# Designing a minibinder against a Helicobacter PKD domain

The target is a PKD domain-containing protein from Helicobacter, possibly just one domain of it.

Target sequence: MPDYNTDFDTTIIEIYVTKSIIAINEVISFHIVTSIELVEAEWDFGDGQTSTQKDNILKSYSKSGSYNVMLKALVSVQNEEYENDKTQEKFLIKEYFRNLEVLVC

Starting binder, 87 residues in three helices: QAEEEEEAEQEEYWAAFYRLSQRVKEAPSPEEQEDLLEELIEILEAFIKFLKKQGEDEAAEIFERVLRAFRRKLKRVERKEEREREQ

Structure prediction before any mutation:
């Protein structure tokens, strides 16, 4: 069967940062814009720091540079095979990757 | 002074969007979901316009994708509500 999952067209996972061109030590916020509940979030801020917070992360950078911020978001989705084989897991974990650049001057 | 006011306005748009999106998730009925989604879409349209005015084109593009997804969700909620009325 083709992609008849209505959540497919409405699934949203995006990074929003309050400001992406910032000064050294300027504090900004990272957010995940999502239409579904996350099981897990894993952030890499590009400077060696990481986080598992799902939203509203306050962050600053102490050195100038261009930083690639990466998010791995895990969600629970219905297992399409469950309808054909009830011995399988009803829900599966699906991973999404997002990134963006923060420029610190 | 103007820069601080613009940052505050951006934060207000984000906060409004965030609170409405949580209320949509918690809405107990399709009718309440529809009303909240309509309000959410209006906030998104205004936020996107604000972001474009500020030159935040990448953020505006992200929220344009978000807006399209919520418009699709509104359509599904409207169809569900219509089916319930026909019963």
């Amino acid at each position: 069967m083709p992609d008849y999952n209505t959540d497919f067209d409405t699934t949203i996972i995006e990074i929003y940062v309050t400001k992406s061109i910032i000064a050294i030590n300027e504090v900004i916020s990272f957010h995940i814009v999502t239409s579904i509940e996350l099981v897990e979030a894993e952030w890499d801020f590009g400077d060696g720091q990481t986080s598992t917070q799902k939203d509203n992360i306050l962050k600053s950078y102490s050195k100038s540079g261009s930083y690639n911020v990466m998010l791995k978001a895990l969600v629970s989705v219905q297992n399409e095979e469950y309808e054909n084989d009830k011995t399988q897991e009803k829900f599966l974990i699906k991973e999404y990757f997002r990134n963006l650049e923060v420029l610190v001057c | 002074q103007a820069e601080e006011e613009e940052e505050a306005e951006q934060e207000e748009y984000w906060a409004a969007f965030y609170r409405l999106s949580q209320r949509v998730k918690e809405a107990p009925s399709p009718e309440e979901q529809e009303d909240l989604l309509e309000e959410l879409i209006e906030i998104l349209e205004a936020f996107i316009k604000f972001l474009k005015k500020q030159g935040e084109d990448e953020a505006a593009e992200i929220f344009e994708r978000v807006l399209r997804a919520f418009r699709r969700k509104l359509k599904r909620v409207e169809r569900k509500e219509e089916r319930e009325r026909e019963q």

The site centres on the target's strand residues Glu14, Tyr16, His31 and Val33, flanked by loops carrying Ile12 and Lys19. All structures and binding outcomes here are computed, not measured. Each trial changes the best design so far, called the parent, and every change is to the binder.

1. Q: What does Q33M do to the binder's affinity? A: It is predicted to raise it. Gln33, in the binder's second helix, has no lasting target contact, whereas methionine packs against the target's Tyr4. A flexible, nonpolar side chain plausibly suits that ring. The pose also shifts, pairing binder Arg76 with target Asp7 in a salt bridge. This variant becomes the parent.

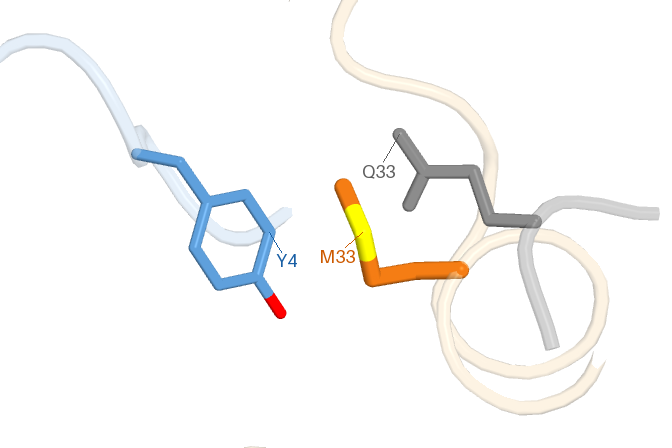
Q33M beside the target's Tyr4, with the old side chain gray, the new one orange and target residues blue. Dashes in these pictures mark polar contacts in a single prediction; the text follows the consensus of the predictions, so the two can differ.

2. Q: If we introduce Y18L and K80N, should the binder improve? A: No, expect no meaningful change. Binder Tyr18, in the first helix, only grazes target Asp55, and leucine makes no steady contact. Position 80, in the third helix, engages the target as neither lysine nor asparagine, so there seems little to lose.

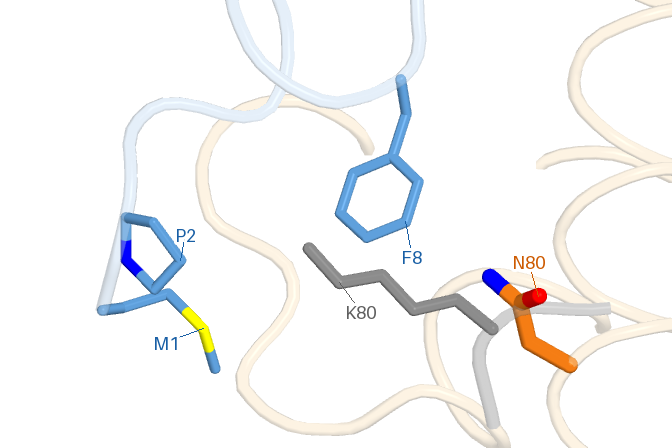
K80N with the target's Met1, Pro2 and Phe8.

3. Q: Before A69V and R72Q go on the order sheet, do they hurt binding? A: No, they are predicted to be essentially neutral. In the third helix, valine keeps alanine's packing on target Ile12 and adds Thr10, while position 72 stays marginal. Binder Val66 loses target Val33, among other losses that may cancel the gain. The parent stays.

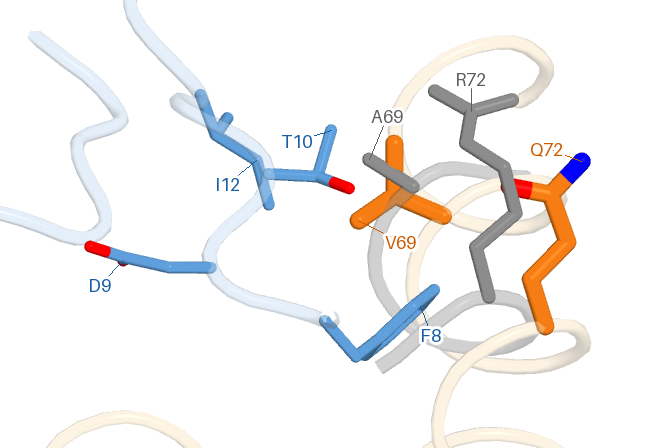
A69V and R72Q with the target's Phe8, Asp9, Thr10 and Ile12.

4. Q: What happens to binding if we go with K25V? A: Modelled binding gets weaker. Lys25, in the binder's first helix, hydrogen-bonds to target Thr34 and packs along Thr34, Ser35 and Ile36. Valine packs on Ile36 and Glu37 and gains a backbone hydrogen bond to target Asn5. Its short, branched side chain may fit this stretch less well, but the contacts don't settle the cause.

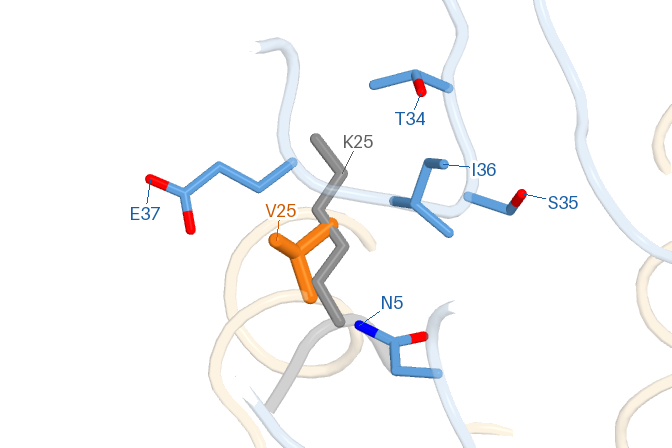
K25V with the target's Asn5 and Thr34 through Glu37.

5. Q: How would you describe the impact of E58H and I62V? A: Positive, the prediction says. Both sit in the third helix. Glu58 only skims target Ser20 and Glu101, while histidine packs on Leu100; valine keeps isoleucine's contact with target Glu14. The pose shifts, and binder Glu56 gains hydrogen bonds to target Ser20. Removing a negative charge near Glu101 could help, though neither change is tested alone. Both are carried forward.

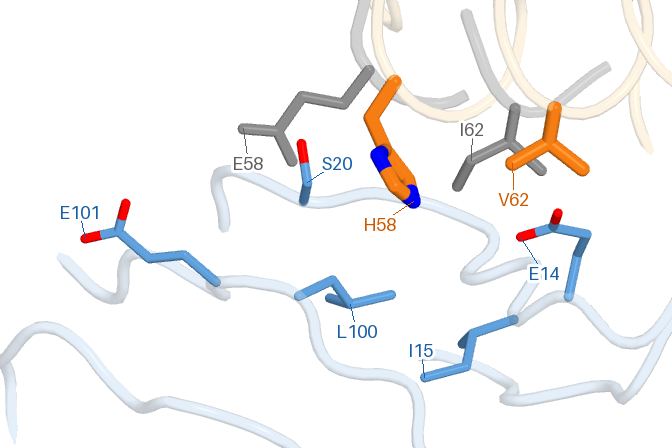
E58H and I62V with the target's Glu14, Ile15, Ser20, Leu100 and Glu101.

6. Q: What does R72Y do to affinity? A: Nothing meaningful; predicted affinity holds steady. Binder Arg72 has no stable contact in this parent, and tyrosine just brushes target Thr10. The ring apparently finds little to rest against.

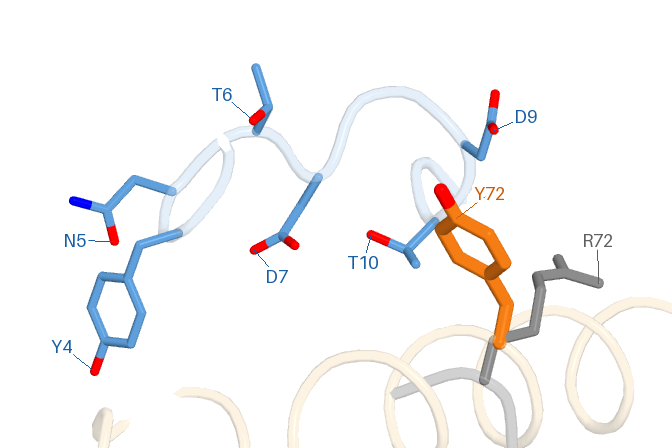
R72Y with the target's Tyr4, Asp7, Asp9 and Thr10.

7. Q: Should we expect E56H and F63L to improve the binder? A: No, expect a large decline. Glu56, in a binder loop, packs on target Lys19 and hydrogen-bonds to Ser20; histidine does neither. In the third helix, Phe63 spans target Tyr16 and Val33, but the smaller leucine reaches only Tyr16. The pose shifts, and binder Phe47 loses Tyr16 too. Either change could be responsible.

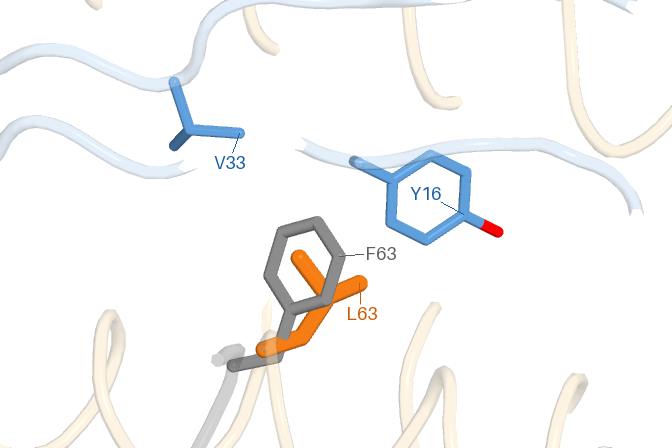
F63L with the target's Tyr16 and Val33.

8. Q: Would ordering F47H, F63M and R72M together hurt binding? A: Yes, predicted binding suffers badly. No reliable pose emerges, so the new contacts are unknown. In the parent, binder Phe47 (second helix) and Phe63 both pack on target Tyr16, while Arg72 is unengaged. Replacing both phenylalanines is the likelier cause, since it would disrupt the aromatic cluster around that ring.

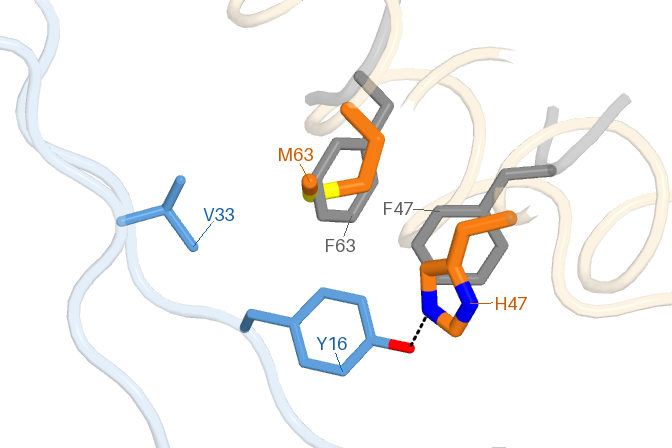
F47H and F63M with the target's Tyr16 and Val33.

9. Q: What happens if we go with K25M? A: Predicted binding is roughly unchanged. Methionine gives up lysine's hydrogen bond to the target's Thr34 backbone, keeps Ser35, and adds Ile36 packing and a backbone bond to Asn5. Set beside valine's result on an earlier parent, this suggests length matters more than charge here. The pose shifts and binder Glu56 loses its bonds to target Ser20, so those appear replaceable. The parent stays.

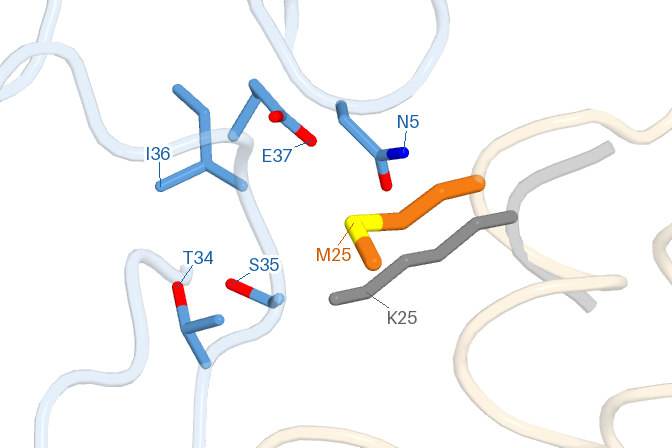
K25M with the target's Asn5 and Thr34 through Glu37.

10. Q: How would you describe the impact of F17Y, P30L and R65Q? A: Most likely positive. In the second helix, leucine reaches target Tyr4 where proline had no steady contact. In the third, glutamine turns a salt bridge with target Glu14 into a hydrogen bond. In the first, Tyr17 touches target Val33 more lightly than phenylalanine did, while binder Val62 picks up that contact. Binder His58 also bonds to the target's Ile15 backbone. The credit can't be divided, and all three changes join the parent.

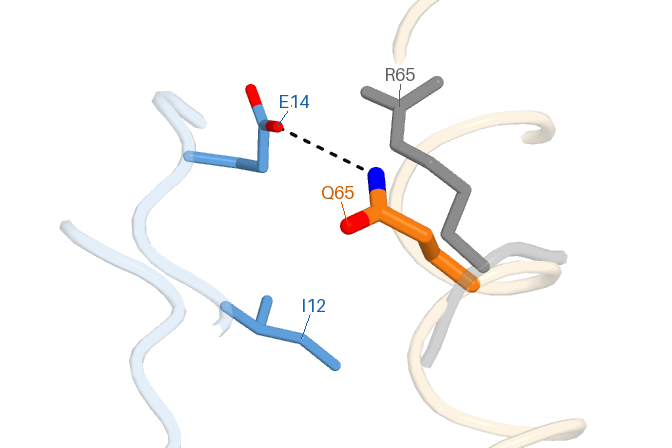
R65Q with the target's Ile12 and Glu14.

11. Q: What do Q10Y and S29V do to affinity? A: They are predicted to lower it. Gln10, in the binder's first helix, hydrogen-bonds to target Tyr16 and the Thr18 backbone. Tyrosine instead packs on Thr18 and Lys19, and binder Glu3 loses its salt bridge to Lys19. Loop position 29 has no steady contact either way, so the lost polar bonds are the likelier explanation.

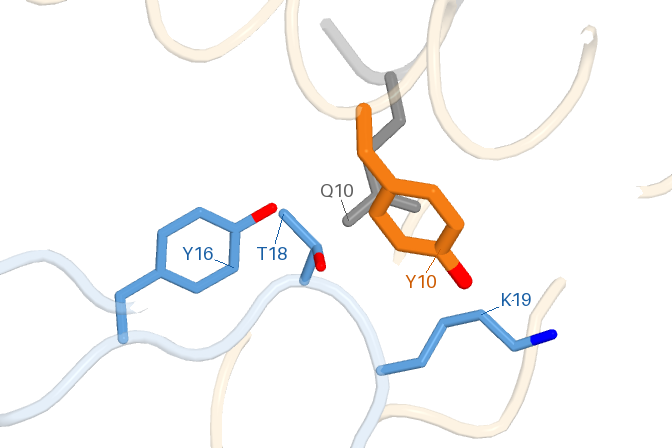
Q10Y with the target's Tyr16, Thr18 and Lys19.

12. Q: If we introduce K73R, should the binder improve? A: No, expect about the same binding. Lys73, in the binder's third helix, bonds to the target's Tyr4 backbone and packs on Phe8. Arginine keeps the charge but neither contact, which suggests they contribute little.

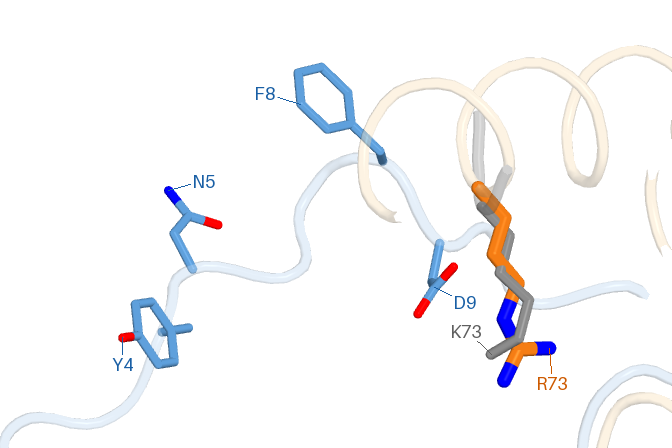
K73R with the target's Tyr4, Asn5, Phe8 and Asp9.

13. Q: Before we order Y17W and E56M, do they hurt binding? A: Yes, severely, by prediction. Tryptophan packs on target Thr34 where tyrosine grazed Val33, and methionine loses glutamate's contacts with target Lys19 and Ser20. The pose shifts, pulling binder Leu30 off target Tyr4. Both Glu56 replacements accompany large drops, hinting that an acid beside Lys19 matters, but neither is tested alone.

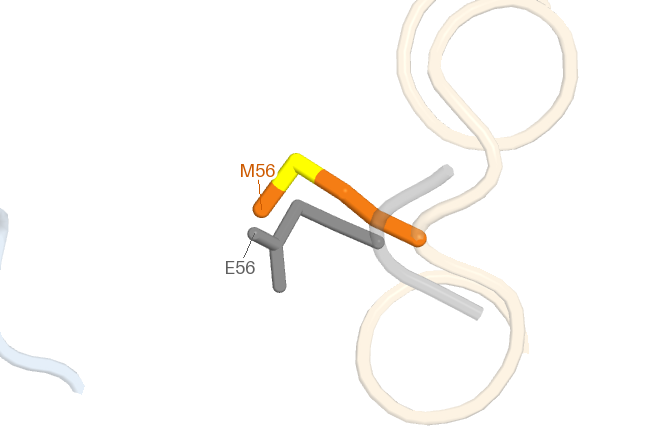
E56M, with the parent overlaid on the new pose and no target residue near enough to draw.

14. Q: What happens if we go with E7F and A69T? A: Binding is expected to weaken. Binder Glu7, in the first helix, sits near the like-charged target Glu26; phenylalanine instead packs on target Thr18, Val27, Ile28, Ser29 and Leu58. Threonine loses alanine's contact with target Phe8 and only skims Ile12. The pose shifts, breaking the bond from binder His58 to target Ile15. The added packing seemingly fails to repay such losses.

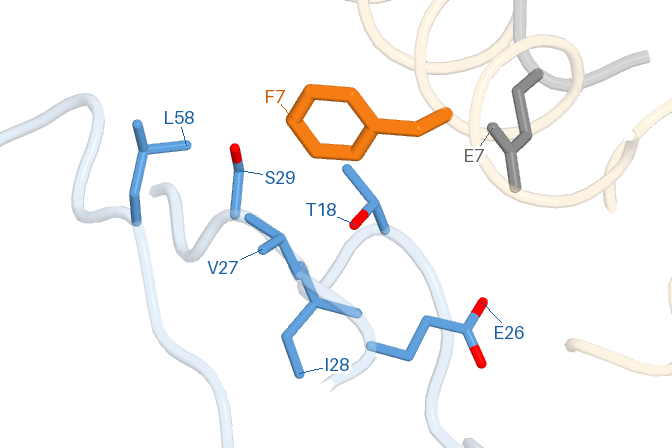
E7F with the target's Thr18, Glu26, Val27, Ile28, Ser29 and Leu58.

15. Q: How would you describe the impact of L30F and F70M? A: Most likely negligible. Binder position 30 trades target Tyr4 for Pro2, and methionine in the third helix loses Phe70's packing on target Phe8. This edge of the interface appears forgiving.

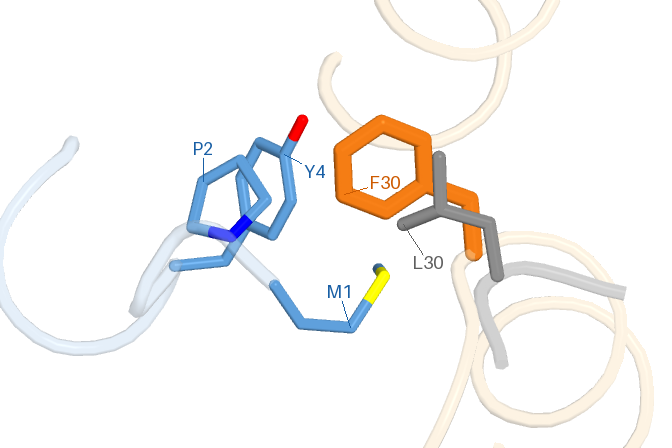
L30F with the target's Met1, Pro2 and Tyr4.

16. Q: What does Q65L do to affinity? A: Computed affinity holds steady. Leucine packs on target Glu14 in place of glutamine's hydrogen bond, so a polar partner seems optional. The pose shifts and sheds packing on target Tyr4 and Phe8 without evident cost. The parent stays.

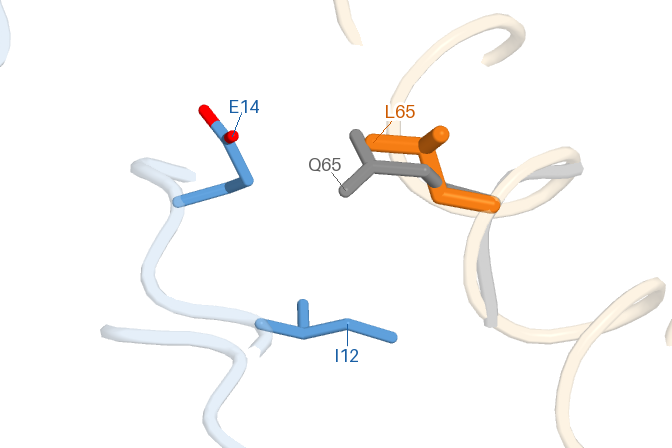
Q65L with the target's Ile12 and Glu14.

The best design comes from trial 10. It carries F17Y, P30L, Q33M, E58H, I62V and R65Q, and is predicted to bind far better than the start, with a confidently modelled interface.

Final sequence: QAEEEEEAEQEEYWAAYYRLSQRVKEAPSLEEMEDLLEELIEILEAFIKFLKKQGEDHAAEVFEQVLRAFRRKLKRVERKEEREREQ

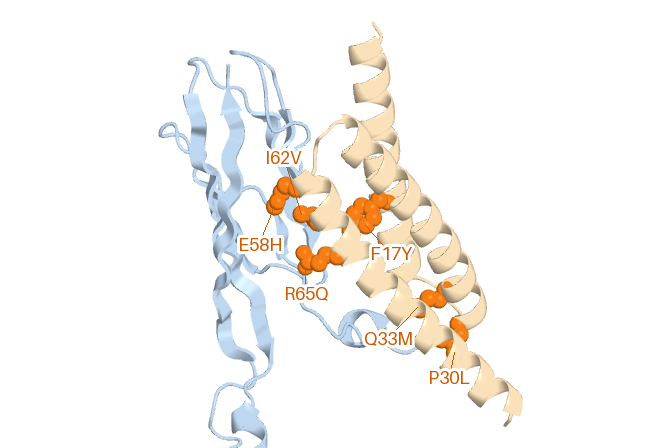
The final complex, with the target pale blue, the binder pale orange and side chains that differ from the start as orange spheres.

What does this target want? The predictions favor aromatic cover for its Tyr16 and Val33: binder Trp14 (never varied) and Phe63 reach both, and Phe47 joins them on Tyr16. Beside that core, they favor hydrogen-bonding Gln10 at target Tyr16 and Thr18, and acidic Glu3 and Glu56 near target Lys19 and Ser20. Nonpolar Met33 against target Tyr4 is the one gain traced to a single change, while His58 and Val62 are favored as a pair.

Binder positions 65, 72 and 73 tolerate the alternatives tried in otherwise sound designs, and position 25 seems to prefer a long side chain. The predictions argue against valine at 25 and, less certainly because the changes came in groups, against replacing Phe47, Phe63 or Glu56, or putting bulky rings at positions 7 and 10.